The target was a DUF192 domain-containing protein from Pseudomonas, possibly just one domain of it: MKHSALLSVALGLASNMALAQLPECRVVFPSDQARDLPLAATPDARTIGLSGRDDVGDGMLFAWPHDGLRELWMKDTRVALSAAFIDNGGTVRKLVDMRPFSLQRHASDEPVRYIIEVARGEFAGLGVVVGSRVNIDCDYAEG

The starting design was a 64-residue minibinder: MEKKYRVSVKIPGNTFVFVTILTESDLDNPEVVKKLKREIKDAFGDLAEEGYEAVKKELKRLIQ

Co-folded model of the target and the binder:
Amino acid sequence: MKHSALLSVALGLASNMALAQLPECRVVFPSDQARDLPLAATPDARTIGLSGRDDVGDGMLFAWPHDGLRELWMKDTRVALSAAFIDNGGTVRKLVDMRPFSLQRHASDEPVRYIIEVARGEFAGLGVVVGSRVNIDCDYAEG
Amino acid sequence: MEKKYRVSVKIPGNTFVFVTILTESDLDNPEVVKKLKREIKDAFGDLAEEGYEAVKKELKRLIQ
């Protein structure tokens, strides 16, 4: 009985762990402030994102294997966010503020590889403007 | 010369929308289709086949 229960719990935990927690990636902003951000680097992780959360925490880093056109919205997101669209070289190409639940689409306009989301308004204190460099240092493996 | 279409397709249950730029002839070009399918796999994951069909359908709608 106990071995069977442990086996069932282990199987359940393995399934939940695949979906429950993201690796972290260290990001250094132009202000020299650093954050360890959850990294959403797979299709499934990017799908979940910050949707359904009441708390942004320090933010989230979205990553792709290549530069590409990205577009996002806030349909199912209840917290106010700002997003930085960042190219392969770490240069910020676009900044947007996004309203909770808005159906407005926010497009990168240029190919980008990374998007950082933080609580709305936080980029100013991090020294981030269009043209800034952000250092993204993580063990990202191309998915 | 050839008209470009901005094709946007929702990714189910997602903050992100898949966006690409295609011409009418691009779906007849095997190299373009191969690259497009890779981009769609990266965006849609296990729903890549559905994503590709949705992109084709939306492009055809835009051309009409």

The site on the target comprised helical residues P43, R46 and T47, the hydrophobic strand residues F62, W64 and I115, and loop residues including P65, L69, E71 through T77, and R105. The binder met it with two strands, the loop between them and its first helix.

All structures and binding effects described here were computed, and experiments might show otherwise. Each trial made one change to the incumbent, the best design so far, and only improvements were carried forward.

## Trial 1: G45V

Binder G45, in a loop, lay just within reach of target P43. With G45V, the binder was predicted to bind less tightly. The variant could not be placed reliably on the target. A branched side chain may have crowded P43, or the loop may have needed glycine's backbone freedom.

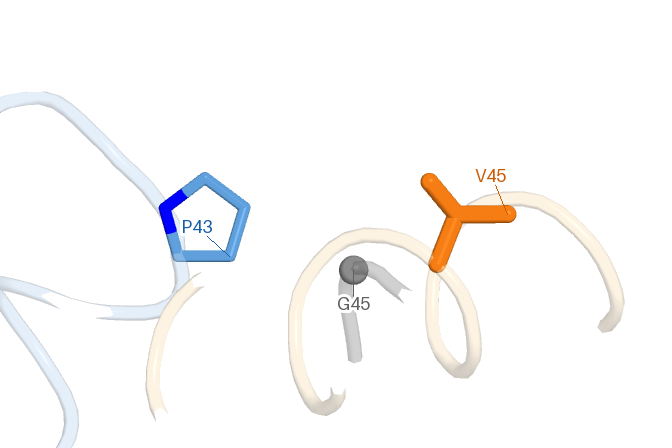
G45V laid onto the incumbent's pose near target P43, with the old side chain gray, the new one orange and target residues blue. Dashes in these pictures mark polar contacts in a single prediction; the text goes by what most predictions agree on, which may be fewer bonds.

## Trial 2: S8L

On the binder's first strand, S8 grazed target E71 and R105. S8L seemed to diminish predicted affinity. No dependable binding mode emerged; leucine was plausibly too bulky or too greasy for these charged neighbours.

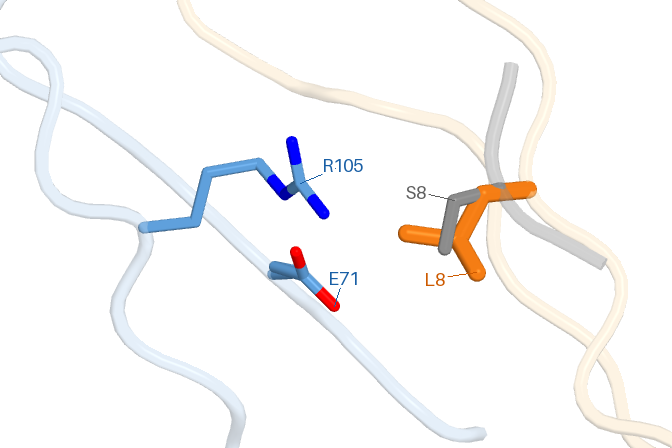
S8L beside target E71 and R105.

## Trial 3: D42K

D42, in the binder's first helix, formed a salt bridge and a backbone hydrogen bond with target R46 and rested against P65. The D42K variant was modelled as a weaker binder. Its placement was uncertain, but reversing the charge presumably turned attraction to R46 into repulsion.

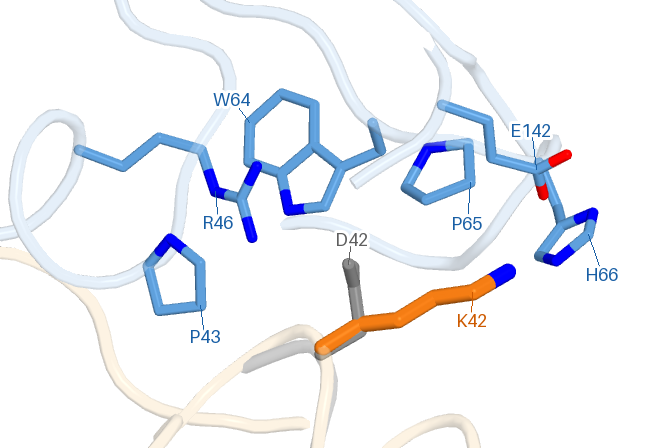
D42K laid onto the incumbent's pose near target R46, W64 and P65.

## Trial 4: F16Y

From the loop between the binder's strands, F16 nestled among target R46, F62, W64, L72 and I115. With F16Y, the computed binding was less tight. No convincing complex formed, perhaps because the added hydroxyl was costly to bury in this largely nonpolar pocket.

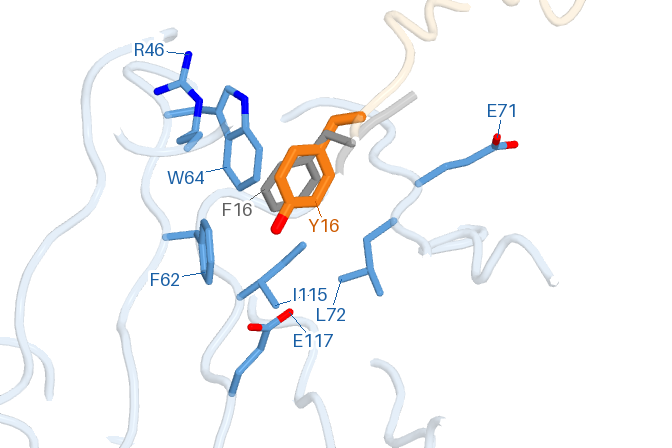
F16Y among target R46, F62, W64, L72 and I115.

## Trial 5: P12D

Binder P12, in the same loop, made only glancing contact with target T47. P12D seemed to lower the modelled affinity. With no trustworthy pose, contacts could not explain the loss, although proline's rigidity may have helped shape the loop.

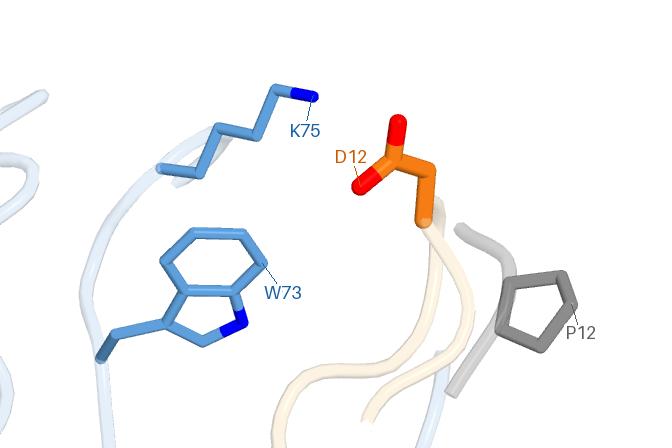
P12D with target W73 and K75.

## Trial 6: F16D

This change put a short acid in place of the binder's ring at the pocket lined by target F62, W64 and L72. The F16D variant was a weaker binder in the prediction. It found no settled position. Aspartate probably left the pocket underfilled while bringing a charge that prefers water.

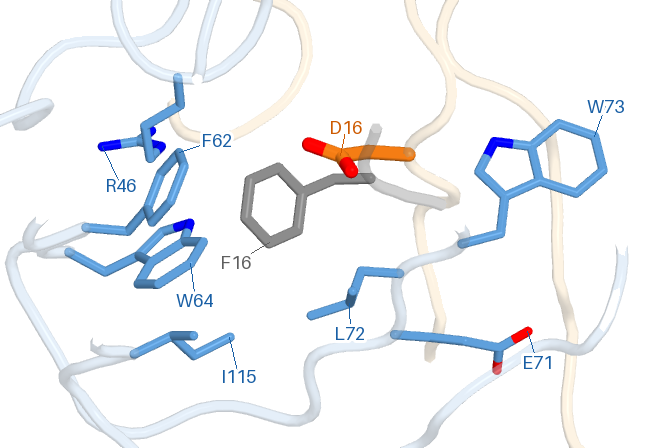
F16D laid onto the incumbent's pose among target F62, W64, L72 and I115.

## Trial 7: G45F

The binder's loop glycine, which skimmed target P43, became an aromatic residue. With G45F, the binder was expected to hold the target less tightly. Its docking was unresolved, as with valine, suggesting a need for smallness or flexibility here.

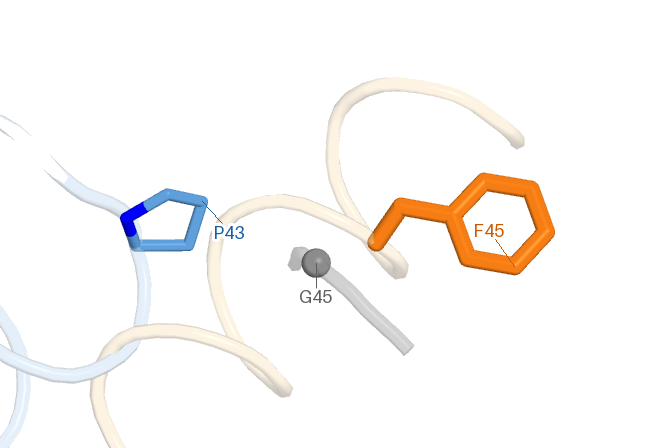
G45F laid onto the incumbent's pose beside target P43.

## Trial 8: D42E

Binder D42, the helix residue paired with target R46 and touching P65, was lengthened by a methylene group. D42E seemed to reduce computed affinity. The complex could not be modelled with confidence. Since glutamate kept the negative charge, aspartate's reach and geometry probably mattered too.

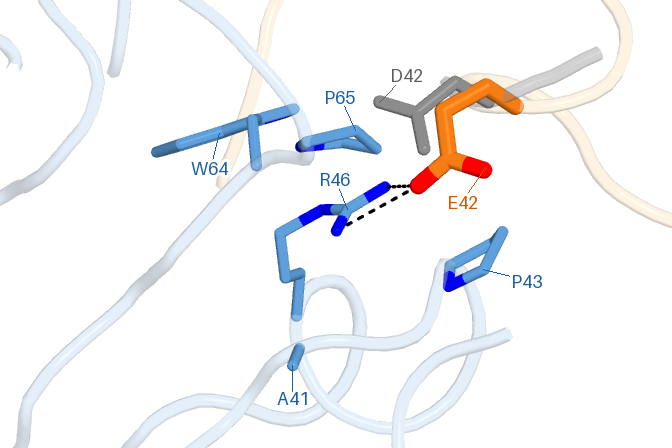
D42E near target P43, R46, W64 and P65.

## Trial 9: F16R

A long, basic side chain replaced binder F16, which lay against target R46 and the hydrophobic pocket. Modelled with the target, the F16R variant was seemingly a weaker binder. No reliable arrangement was found. Arginine would likely have buried a positive charge close to that of R46.

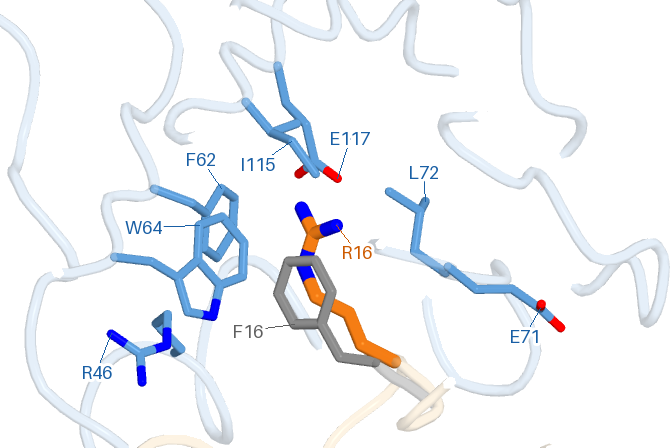
F16R laid onto the incumbent's pose among target R46, F62, W64 and L72.

## Trial 10: S8Y

Binder S8, at the fringe of target E71 and R105, gave way to a large ring that still carried a hydroxyl. With S8Y, predicted binding weakened. The pose was again doubtful. Taken with leucine, tyrosine pointed to bulk as the likely problem.

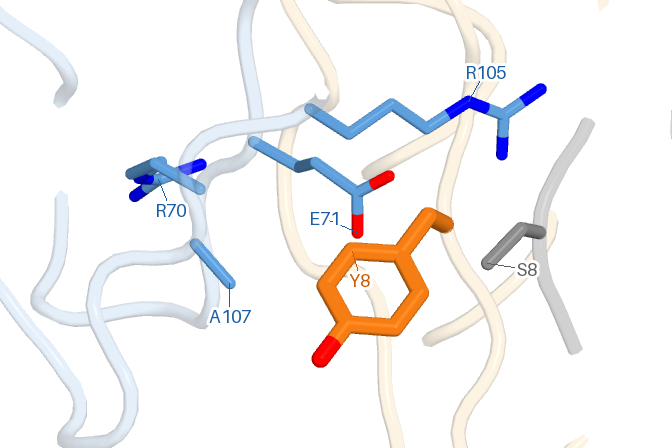
S8Y laid onto the incumbent's pose near target R70, E71, R105 and A107.

## Trial 11: T15N

Binder loop residue T15 leaned on target L72 and shared a backbone-to-backbone hydrogen bond with W73. T15N seemed to enhance predicted affinity greatly, and the variant became the incumbent.

N15 kept the backbone bond, lay against target L50 and W73, and hydrogen-bonded to T77. Elsewhere, binder N14 lost its backbone bond to W73, and F16 its contact with I115. Asparagine's amide reaches farther than threonine's hydroxyl, and its new link to the target loop plausibly outweighed those losses.

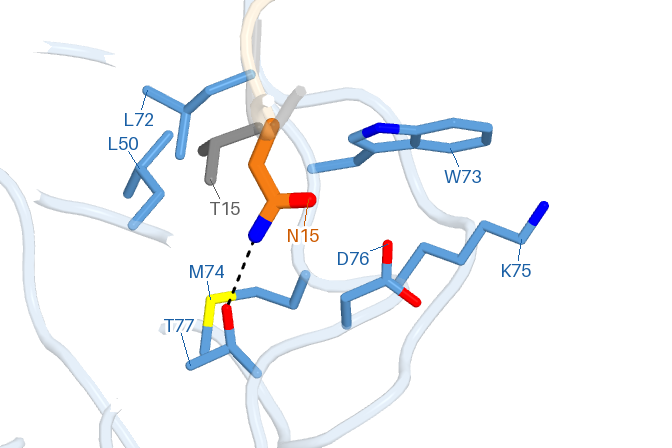
T15N with target L50, L72, W73 and T77.

## Trial 12: N15H

Histidine replaced binder N15, whose partners included target L50, W73 and T77. The modelled N15H variant was seemingly little different as a binder, so N15 stayed.

H15 made backbone bonds with target T47 and W73, touched F62 and E117, and hydrogen-bonded to E117 and the W73 backbone. Binder S8 gained a hydrogen bond to R105, N14 and F16 recovered their lost contacts, and D42 lost its packing with P65. Asparagine and histidine apparently offered different but comparable polar networks.

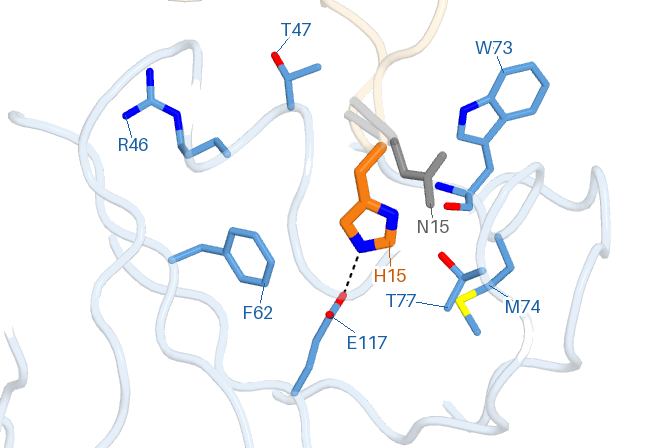
N15H with target T47, F62, W73, T77 and E117.

## Trial 13: V17F

On the binder's second strand, V17 paired its backbone with that of target E71 and sat against E71 and R105. With V17F, the binder was predicted to bind more tightly, and F17 joined N15 in the incumbent.

The ring preserved those contacts and also reached target L72 and W73. Hydrogen bonds appeared from binder S8 to E71 and from N15 to W73. The broader side chain likely covered surface that valine had left exposed.

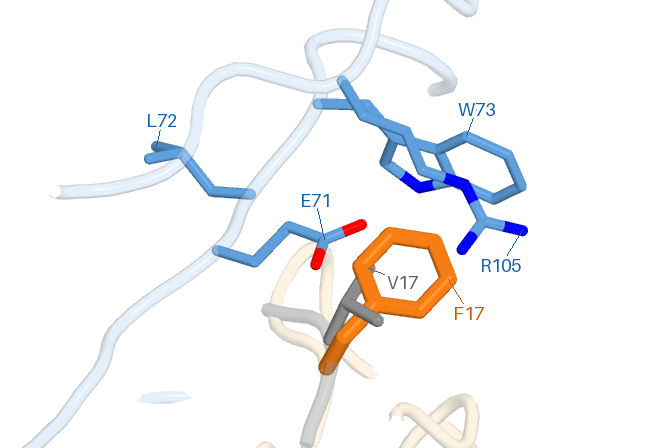
V17F beside target E71, L72, W73 and R105.

## Trial 14: F16N

In the incumbent, binder F16 contacted target R46, F62, W64 and L72. F16N seemed to diminish computed affinity sharply and was dropped. The binder adopted a different pose, with N16 against target L22. Even an uncharged polar residue fared poorly, suggesting that the nonpolar ring anchored the binder at this site.

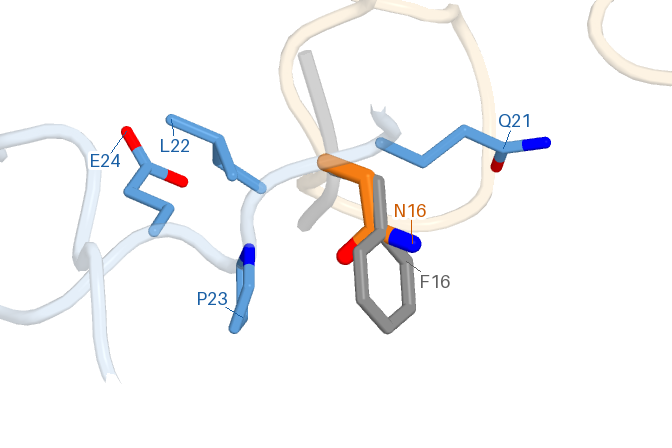
F16N near target Q21, L22, P23 and E24, with the incumbent laid onto the variant's pose.

## Trial 15: S8A

Binder S8 now hydrogen-bonded to target E71, and alanine removed its hydroxyl. The S8A variant was predicted to bind about as well, and serine was retained. A8 only brushed E71 and R105. Small size therefore seemed more important than the hydrogen bond, although leucine and tyrosine had been tried on an earlier incumbent.

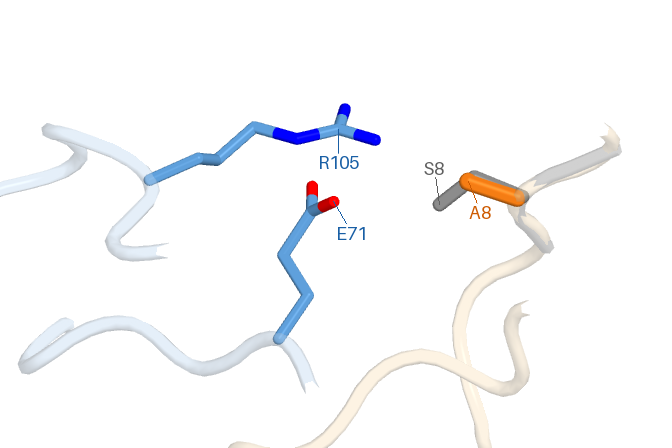
S8A beside target E71 and R105.

## Trial 16: N14G

Binder loop residue N14 rested on target T47. With N14G, the modelled binding tightened, and the change was carried forward.

G14 made only faint contact with target T47, W73 and D76, while binder N15 gained a hydrogen bond to the D76 backbone and lost one to S51. Glycine's own contacts did not explain the gain; its flexibility may have let N15 settle more favourably.

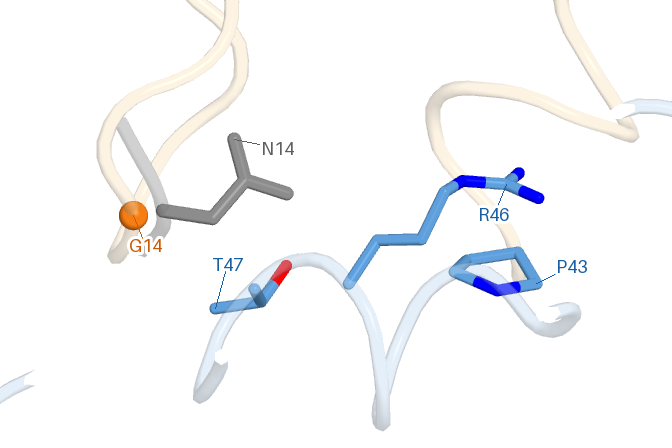
N14G near target P43, R46 and T47.

## Trial 17: V19P

V19, on the binder's second strand, lay against target L69 and E71. V19P seemed to cut predicted affinity severely, and valine stayed.

P19 still touched both residues and added target R70, but the pose shifted. Binder N15 lost hydrogen bonds to W73 and the D76 backbone, and F17 lost contact with L72. Proline lacks a backbone NH and restricts the chain, so it probably distorted the strand that positioned these residues.

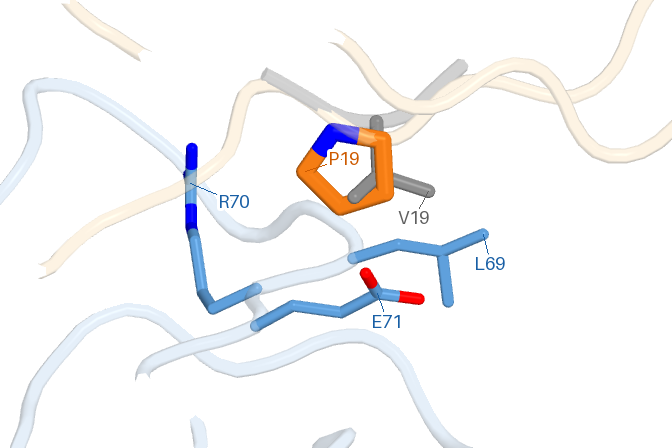
V19P beside target L69, R70 and E71.

## What the target wanted

The best design carried N14G, T15N and V17F, and was predicted to bind far better than the start, with a confidently modelled interface: MEKKYRVSVKIPGGNFFFVTILTESDLDNPEVVKKLKREIKDAFGDLAEEGYEAVKKELKRLIQ

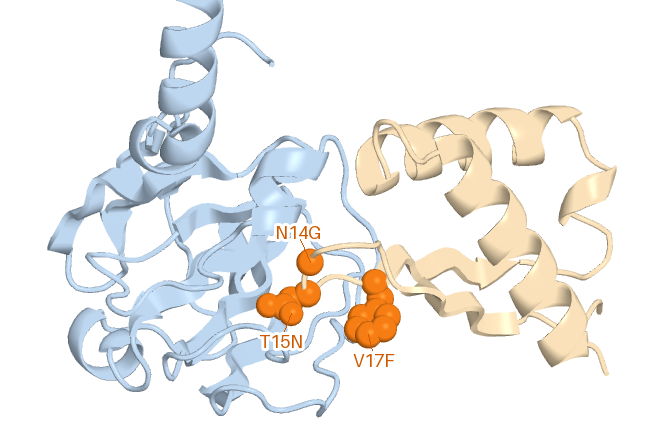
The final complex, with the target pale blue, the binder pale orange and side chains that differ from the start as orange spheres.

The predictions favoured phenylalanine at binder position 16, among target R46, F62, W64, L72 and I115, and aspartate at 42, paired with R46. At 15 they preferred a polar side chain with more reach than threonine, either asparagine or histidine, and beside it a glycine at 14. On the second strand, they favoured an aromatic ring at 17, spanning target E71 to W73 and R105, and a strand-compatible residue such as valine at 19.

Backbone bonds from binder 15 and 17 to target W73 and E71 ran through this interface. Binder R6 paired with E71, K10 lay on W73 and I21 on L69, but those positions went untested.

The predictions disfavoured polar or charged groups at 16, even tyrosine's hydroxyl, and a longer or positive side chain at 42. They also argued against proline at 19, aspartate in place of P12, and bulk at 8 or 45, where light contact with the target did not mean that a larger residue was welcome.